Designing a nanobody against a Pseudomonas DUF4288 protein

The surface that this nanobody covered was a largely helical patch on a DUF4288 domain-containing protein from Pseudomonas. Acidic side chains lay beside hydrophobic ones along a helix, with loops at the edges.

The target sequence was: MSVYRYMVVHAPKVDHNEAVEKARAVIHAFVKNRESLIVDEQQQDEDLTRFAIQDTSELNVGCIIVYRNSVMFTLMGEVAEKDSWSMEIDAVDLMEEAFPESRLQ

The starting nanobody was: DVQLVESGGGLVQAGGSLRLSCAASGFTRNQLAMYWGRQAPGKGREWVSGITFRGSYTAYASSVKGRFTISRDNAKNTLYLQMNNLKPEDTALYYCARRPSFSSAEFYWGQGTQVTVSS

Co-folded model of the target and the binder:
């Protein structure tokens, strides 16, 4: 059974488009040297954009959901990697750099 | 020049404690996660612990959970590892590490500080 890590930030000084740009930078940095990961970006409406992360076996590794100016990064990867805590460290670090005025929830 | 300099190692009896330090300098960006690794004689290097830039999230190898505590002081660009209840199997050269940038696959590693735990 996979263990989830959820990270939620609310960025009131950042509009939706800027939150999406920051989320895109986070997810691309997150996958950059994890060659088996694929990012699929879908804008589902004017206020909602989803970035899905999948490996080549179609196993969900996680996603970023941007709703208005709130951003949630979800990881499902503990079972998928020996050292899954390195993925958690990277995700938290990237989110905090991208949204410096926010706190993880 | 980019440097990671570990200190605080030494000889300690089993059950003892040590506090390791790692001073970072010369990086153009300081806002990255940092890590401790170790290498025992005749073995490969293994990850020990990691901490985010803000210190909001920490992680540990199962062999050290509950005994070791990672922390950092960003005003001093210094990483710490408090090691309690040390065991002979903790004997190793301890390194700190970080990425040169968040997009890099490579790590910069320090030269290490020796920890020797006698029984």
């Amino acid at each position: 059974m996979s263990v989830y890590r959820y990270m939620v930030v609310h960025a009131p000084k950042v509009d939706h488009n800027e939150a999406v740009e920051k989320a895109r930078a986070v997810i691309h940095a997150f996958v950059k040297n994890r060659e088996s990961l694929i990012v699929d970006e879908q804008q589902q409406d004017e206020d909602l954009t989803r970035f899905a992360i999948q490996d080549t076996s179609e196993l969900n590794v996680g996603c970023i959901i941007v709703y208005r100016n709130s951003v949630m990064f979800t990881l499902m990867g503990e079972v998928a990697e020996k050292d899954s805590w390195s993925m958690e460290i990277d995700a938290v670090d990237l989110m905090e750099e991208a949204f410096p005025e926010s706190r993880l929830q | 020049d980019v440097q990671l300099v570990e200190s605080g190692g030494g000889l300690v009896q089993a059950g003892g404690s040590l506090r390791l330090s790692c001073a970072a300098s010369g990086f153009t960006r300081n806002q990255l996660a940092m890590y401790w690794g170790r290498q025992a004689p005749g073995k490969g290097r293994e990850w020990v612990s990691g901490i985010t830039f803000r210190g909001s999230y920490t992680a540990y190898a199962s062999s050290v959970k509950g005994r070791f505590t990672i922390s950092r002081d960003n005003a001093k660009n210094t990483l710490y590892l408090q090691m309690n209840n040390l065991k002979p199997e903790d004997t190793a050269l301890y390194y700190c590490a970080r990425r040169p940038s968040f997009s890099s696959a490579e790590f910069y590693w320090g030269q290490g500080t020796q920890v020797t735990v006698s029984s």

Every structure and binding outcome here was predicted by computation, and none was measured in an experiment. Residues are numbered sequentially along each chain, without an antibody numbering scheme, and the binder's three variable loops are called CDR1, CDR2 and CDR3. Each round began from the best design so far and was compared with it.

Round 1. We began in the binder's CDR2 with Ser56Lys, replacing a serine that hydrogen-bonded to target Glu96. With this substitution, predicted binding went down against the starting design. The lysine could not be placed with confidence. A positive charge near a glutamate looks attractive, but this long, flexible side chain probably gave up a defined hydrogen bond without finding a replacement.

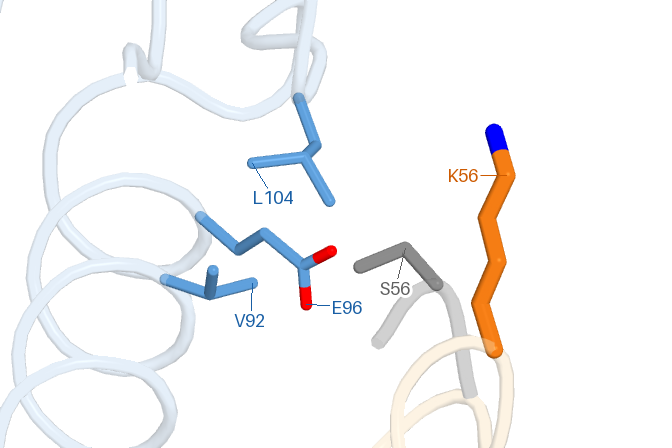
Ser56Lys is shown near target Val92, Glu96 and Leu104, with the old side chain gray, the new one orange and the target's residues blue. Throughout, dashed lines are the polar contacts of just the one model drawn; a bond that most other predictions lack is treated as absent in the text.

Round 2. Ala33Lys changed a CDR1 alanine that rested against target Asp93 and hydrogen-bonded to it through the backbone. Compared with the starting design, it was predicted to bind about equally well and was left behind. The lysine formed a salt bridge with Asp93, while binder Arg29 lost its bridge to target Glu97, so gain and loss may have cancelled.

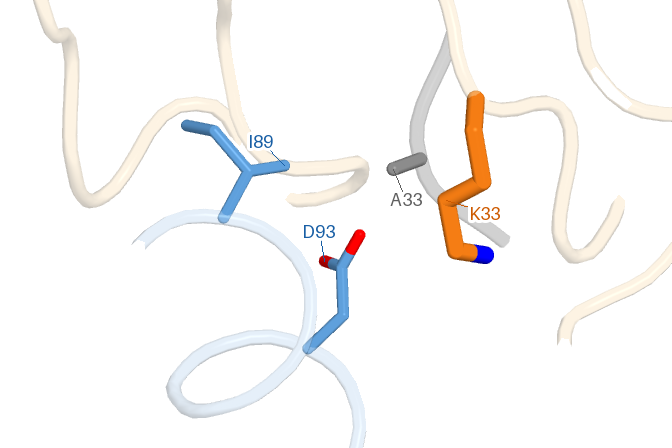
Ala33Lys is shown with target Ile89 and Asp93.

Round 3. Next came Ser103Gly, at a CDR3 serine with no stable hold on the target. The prediction classed it as affinity-neutral, and the serine stayed. Glycine only grazed target Ala29, Lys32 and Asn33, and binder Thr52 lost its contact with target Asp93, apparently at little cost.

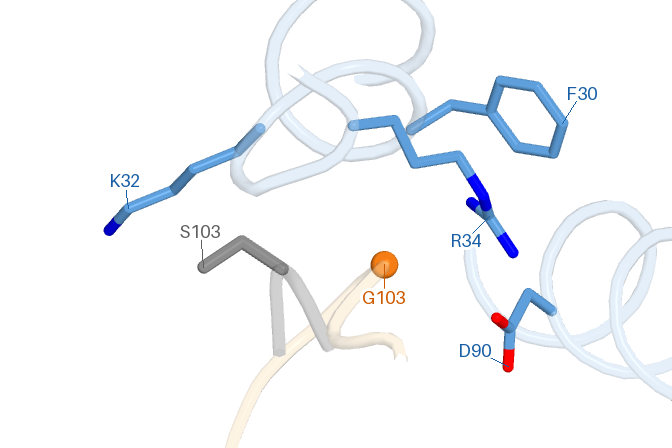
Ser103Gly is shown near target Phe30, Lys32, Arg34 and Asp90, with the old binder laid onto the new pose.

Round 4. Thr58Ile altered a CDR2 residue that just brushed target Ile89. When it was introduced, we saw steady predicted binding, and it was not kept. Isoleucine touched Ile89 just as lightly, although binder Trp47 gained a contact with target Asp83. This position was probably too peripheral for extra hydrophobicity to count.

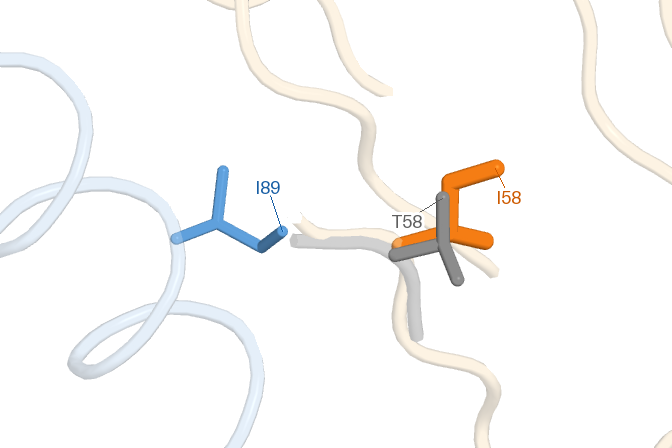
Thr58Ile appears beside target Ile89.

Round 5. Arg29His replaced the CDR1 arginine that formed a salt bridge with target Glu97. Predicted binding stayed flat, so the starting design remained the best so far. Histidine lay against Glu97 and hydrogen-bonded to it, which suggested that one polar contact could stand in for the other.

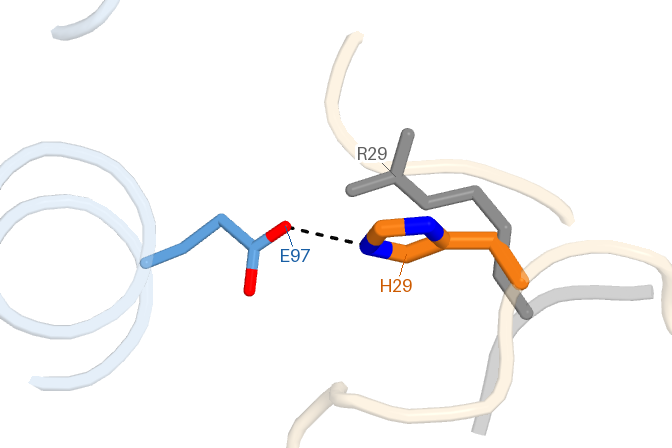
Arg29His appears beside target Glu97.

Round 6. Also in CDR1, Leu32Arg replaced a leucine that scarcely reached target Asp93. Against the best design so far, it was predicted to bind better, and it was carried forward. The arginine made a salt bridge with target Glu97, while binder Tyr35 gained a contact with target Ser86 and a hydrogen bond to Asp90. A long, positive side chain plausibly suited this acidic stretch better than leucine had.

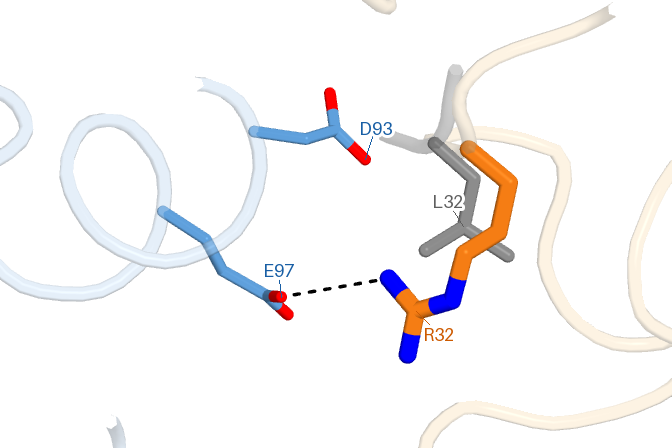
Leu32Arg is shown with target Asp93 and Glu97.

Round 7. Ala33Gly and Phe102Arg came together. The alanine's backbone bonded to target Asp93, and the CDR3 phenylalanine lay against target Ala29, Leu94 and Glu97. The prediction classed the pair as strongly affinity-enhancing, and both were kept. Gly33 preserved the backbone bond, while Arg102 found no lasting partner. Binder Tyr57 exchanged target Arg5 for Leu104, and binder Tyr35 lost its contact with target Trp85 and its bond to Asp90. These contacts did not explain the gain, and this round alone could not credit either substitution.

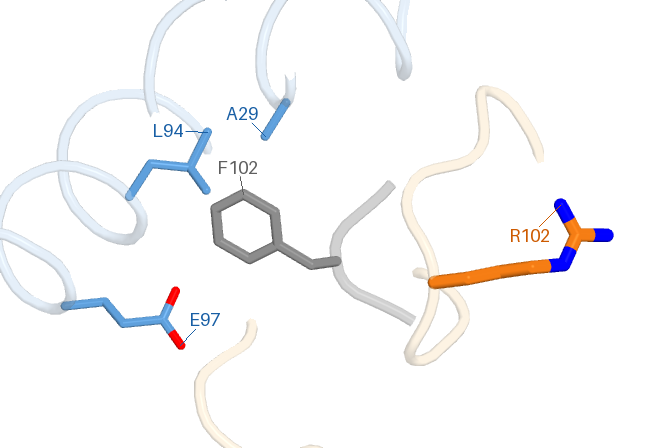
Phe102Arg is shown with target Ala29, Leu94 and Glu97.

Round 8. Arg99Pro removed a CDR3 arginine that touched target Asn33 and formed a salt bridge with Asp90, though it sat near the like charge of target Arg34. Once it was introduced, we saw looser predicted binding. Proline made no stable contact. Binder Tyr35 regained target Trp85, but binder Arg29 and Ser103 lost hold of target Glu97 and Lys32, respectively. The arginine's bridge probably outweighed the nearby repulsion, and proline may also have distorted the loop.

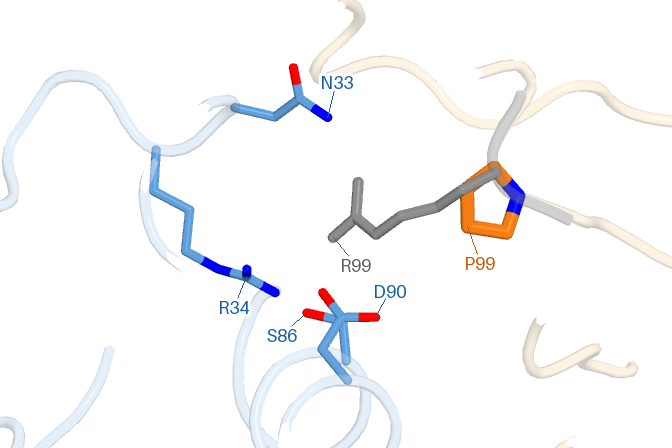
Arg99Pro is shown among target Asn33, Arg34, Ser86 and Asp90.

Round 9. Ser56Thr and Tyr57Ile changed neighbours in CDR2. The serine bonded to target Glu96, and the tyrosine spread across target Met7, Glu88, Ile89 and Leu104. With both on the binder, predicted binding fell. Threonine kept the hydrogen bond and touched target Val92, while isoleucine reached only Glu88 and Val92. Losing the broad ring was a plausible cause, though neither substitution was tried alone.

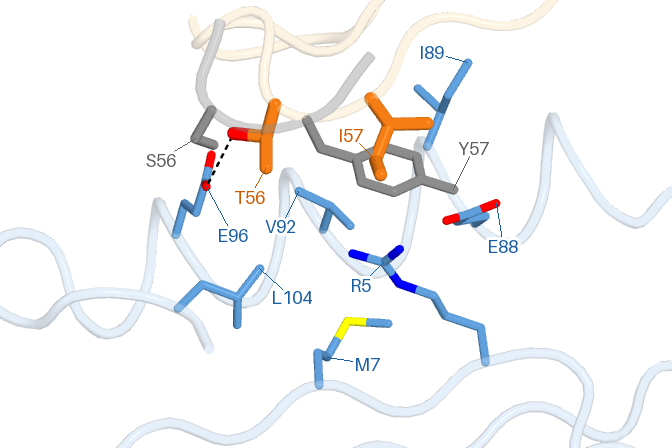
Ser56Thr and Tyr57Ile are shown with target Arg5, Met7, Glu88, Ile89, Val92, Glu96 and Leu104.

Round 10. Tyr35Ser shortened a CDR1 side chain that rested on target Ser86 and Ile89. Relative to the best design so far, it was predicted to bind far worse. Serine touched only target Trp85, and was probably too small to cover the surface that the ring had buried.

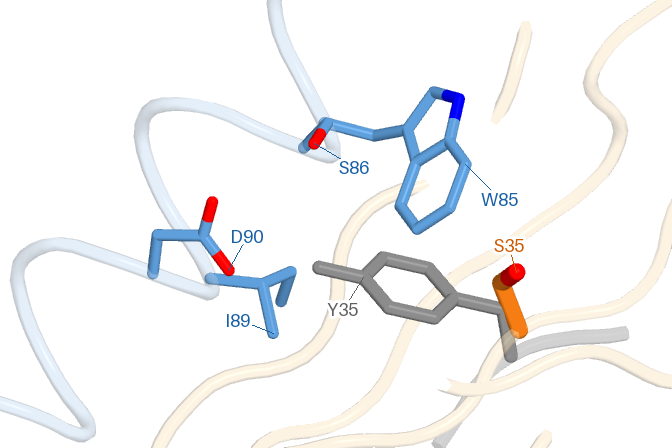
Tyr35Ser is shown with target Trp85, Ser86, Ile89 and Asp90.

Round 11. Ser104Asp replaced a CDR3 serine that had a backbone hydrogen bond to target Asn33. It was classed as affinity-enhancing in the prediction and joined the best design so far. The aspartate made no persistent contact with the target, so the contacts offered no explanation. An effect on the loop's own shape was possible, but only a guess.

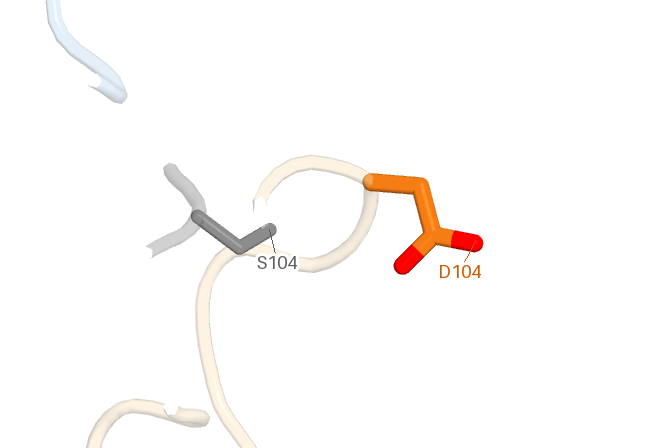
Ser104Asp is shown with the old binder laid onto the new pose and no target residue close enough to draw.

Round 12. Arg54Gly removed a CDR2 side chain that leaned on target Glu96 and hydrogen-bonded to the backbone of Glu96 and Pro100. With it in place, we saw much looser predicted binding. Glycine merely skimmed target Asp93 and Glu96. Arginine's reach and its ability to donate hydrogen bonds probably secured the end of the target helix.

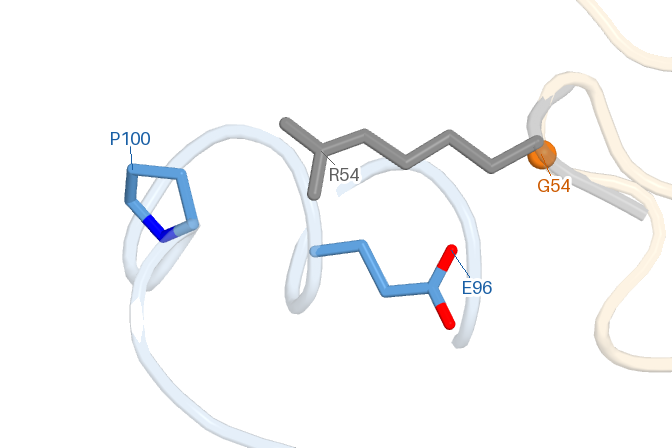
Arg54Gly appears beside target Glu96 and Pro100.

Round 13. Thr52Ser and Phe53Tyr were paired in CDR2. The threonine nestled against target Ile89, Val92 and Asp93, and the phenylalanine's backbone bonded to Asp93. Predicted binding went down. Tyr53 kept that bond, but Ser52 retained only Val92, and binder Trp47 lost target Ser84. Threonine's missing methyl group may have loosened the fit, although the two effects could not be separated.

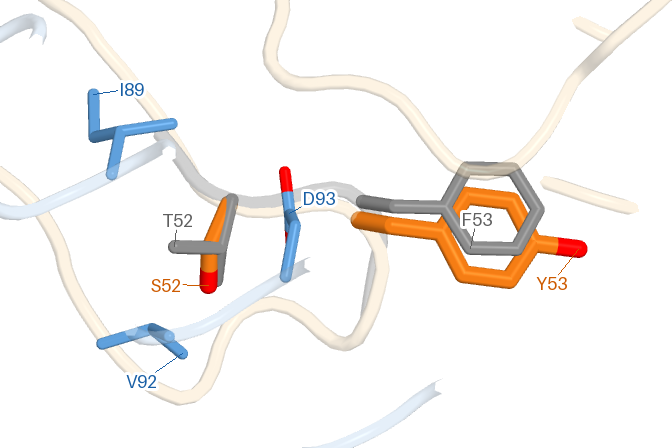
Thr52Ser and Phe53Tyr are shown with target Ile89, Val92 and Asp93.

Round 14. Gly33Ala restored the original CDR1 residue where glycine's backbone bonded to target Asp93. Versus the best design so far, it was predicted to bind far worse. Yet alanine kept the bond and rested on Asp93. Binder Tyr35, Arg54 and Tyr57 also gained contacts, while Trp47 lost target Ser84. This isolated glycine as important in this design, though the contacts did not show why. Since lysine had earlier matched alanine, glycine's backbone freedom seemed a likelier reason than simple lack of room.

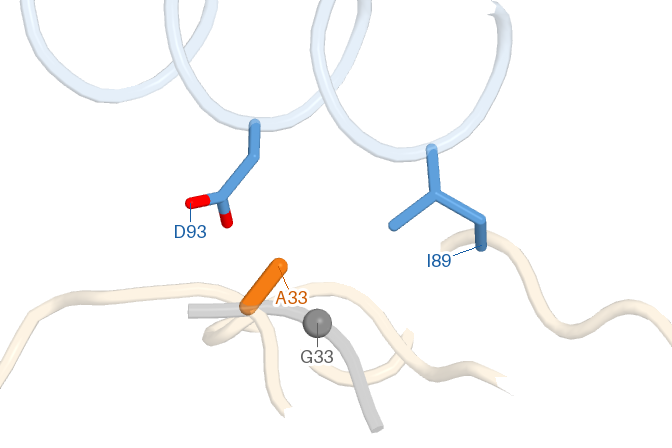
Gly33Ala is shown with target Ile89 and Asp93.

Round 15. Arg54Gly returned alongside Ser103Tyr. The arginine held the target backbone at Glu96 and Pro100, and the serine by now touched target Lys32. The prediction classed the pair as strongly affinity-reducing. Gly54 again hardly met the target, Tyr103 settled on target Asp90 and Leu94, and binder Tyr57 lost target Val92. Losing Arg54 was probably enough to explain the drop, and the new tyrosine did not make up for it.

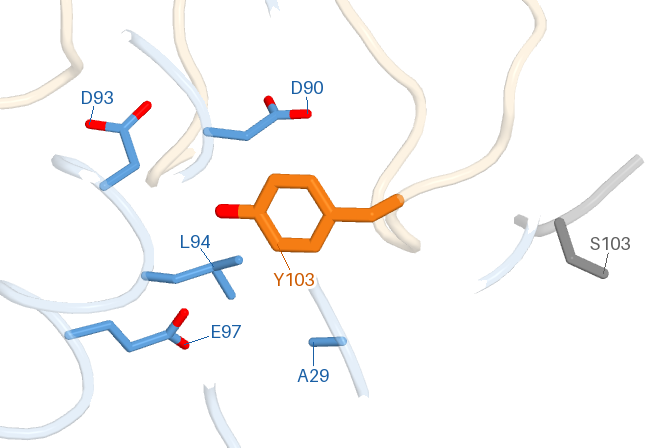
Ser103Tyr is shown near target Ala29, Asp90, Asp93, Leu94 and Glu97, with the old binder laid onto the new pose.

Round 16. Tyr35Met exchanged the ring lying on target Ser86 and Ile89 for a flexible hydrophobic chain. When it went in, we saw much looser computed binding. Like serine before it, methionine touched target Trp85 instead. New hydrogen bonds from binder Tyr57 to target Glu88 and from binder Arg99 to target Ser86 did not compensate. The site seemed to need tyrosine's shape as well as hydrophobic bulk.

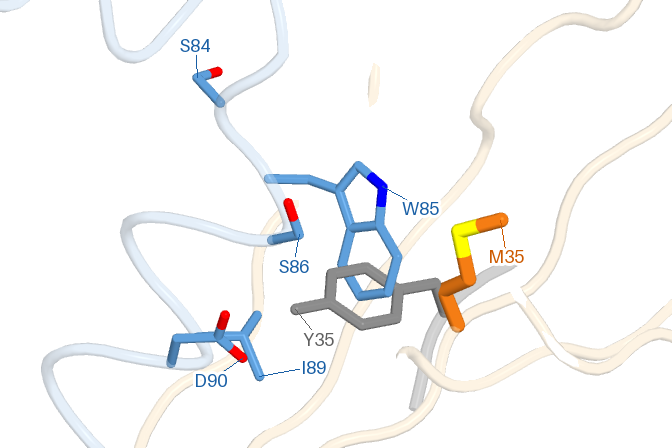
Tyr35Met is shown with target Ser84, Trp85, Ser86, Ile89 and Asp90.

Round 17. Ser56Asp revisited the serine that hydrogen-bonded to target Glu96. With this substitution, predicted binding dropped sharply. The bond was gone, and the aspartate placed its negative charge close to Glu96, making repulsion the likely cause. Next door, binder Tyr57 gained a hydrogen bond to target Glu88 but lost Val92.

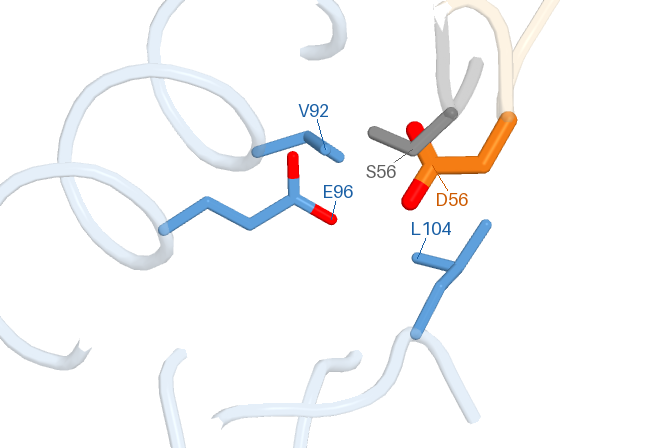
Ser56Asp is shown with target Val92, Glu96 and Leu104.

Round 18. Gln31Asn was combined with Thr52Ser. The CDR1 glutamine lightly touched target Asp93 and Glu97, while the threonine sat against Ile89, Val92 and Asp93. Compared with the best design so far, the pair was predicted to bind worse. Asn31 grazed Glu97, and Ser52 again kept only Val92. The repeated pattern pointed toward Thr52Ser, without isolating it.

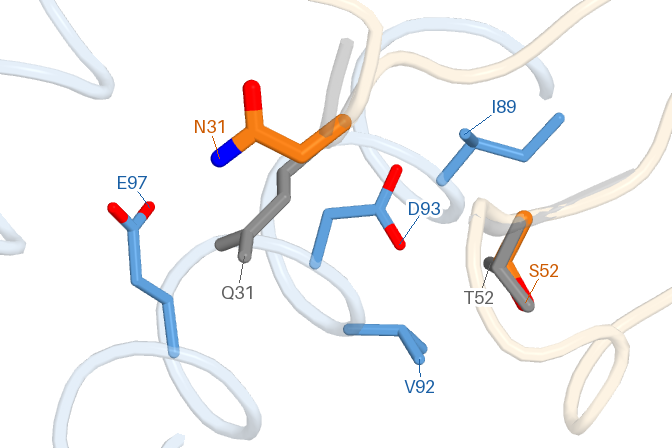
Gln31Asn and Thr52Ser are shown with target Ile89, Val92, Asp93 and Glu97.

Round 19. Ser56Trp put a large aromatic side chain in place of the hydroxyl that bonded to target Glu96. Its predicted class was strongly affinity-reducing. Tryptophan lay against Glu96 without the hydrogen bond, and covering a charged group while taking away its partner was probably costly.

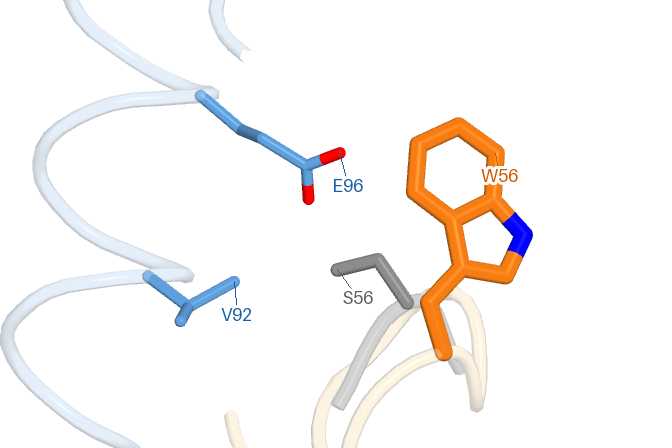
Ser56Trp appears beside target Val92 and Glu96.

The best design overall was the one from round 11, carrying Leu32Arg, Ala33Gly, Phe102Arg and Ser104Asp. It was predicted to bind far better than the starting nanobody, and its interface was modelled with confidence.

Its sequence was: DVQLVESGGGLVQAGGSLRLSCAASGFTRNQRGMYWGRQAPGKGREWVSGITFRGSYTAYASSVKGRFTISRDNAKNTLYLQMNNLKPEDTALYYCARRPSRSDAEFYWGQGTQVTVSS

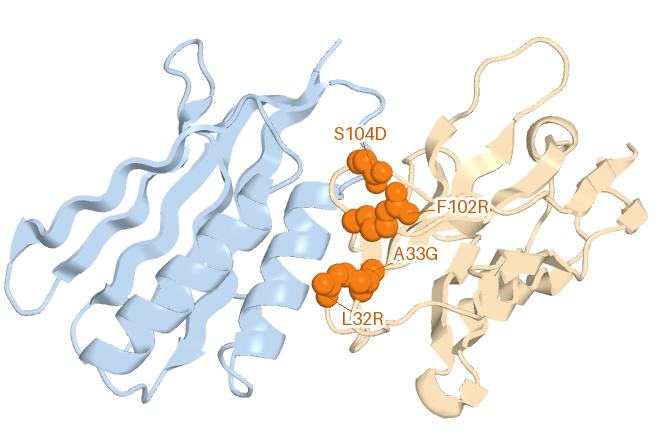
The whole final complex is shown with the target pale blue, the binder pale orange and the side chains that differ from the start as orange spheres.

So what did this target want from a binder? Over the target's Trp85, Ile89 and Val92, the predictions favored broad, close packing. Binder Tyr35 was the clearest case, with support for Thr52 and Tyr57 coming only from paired substitutions. Binder Trp47 and Ala59 covered Trp85 but were never varied.

Along the acidic side of the helix, the predictions favored well-placed polar groups. Binder Gly33 and Phe53 offered backbone hydrogen bonds to target Asp93, and binder Ser56 offered a small hydroxyl to target Glu96. Binder Arg54 reached the target backbone, and binder Arg99 paired with target Asp90. Arginine was also favored at binder position 32, although its bridge to Glu97 was not among the final contacts. Binder Asp104 helped for no visible reason, and Arg102 was never assessed alone.

The predictions argued against removing the binder's arginines at 54 and 99, trading the ring at 35 for serine or methionine, restoring alanine at 33, or putting charge or bulk at 56. Even on this acidic surface, they favored added positive charge only at particular positions.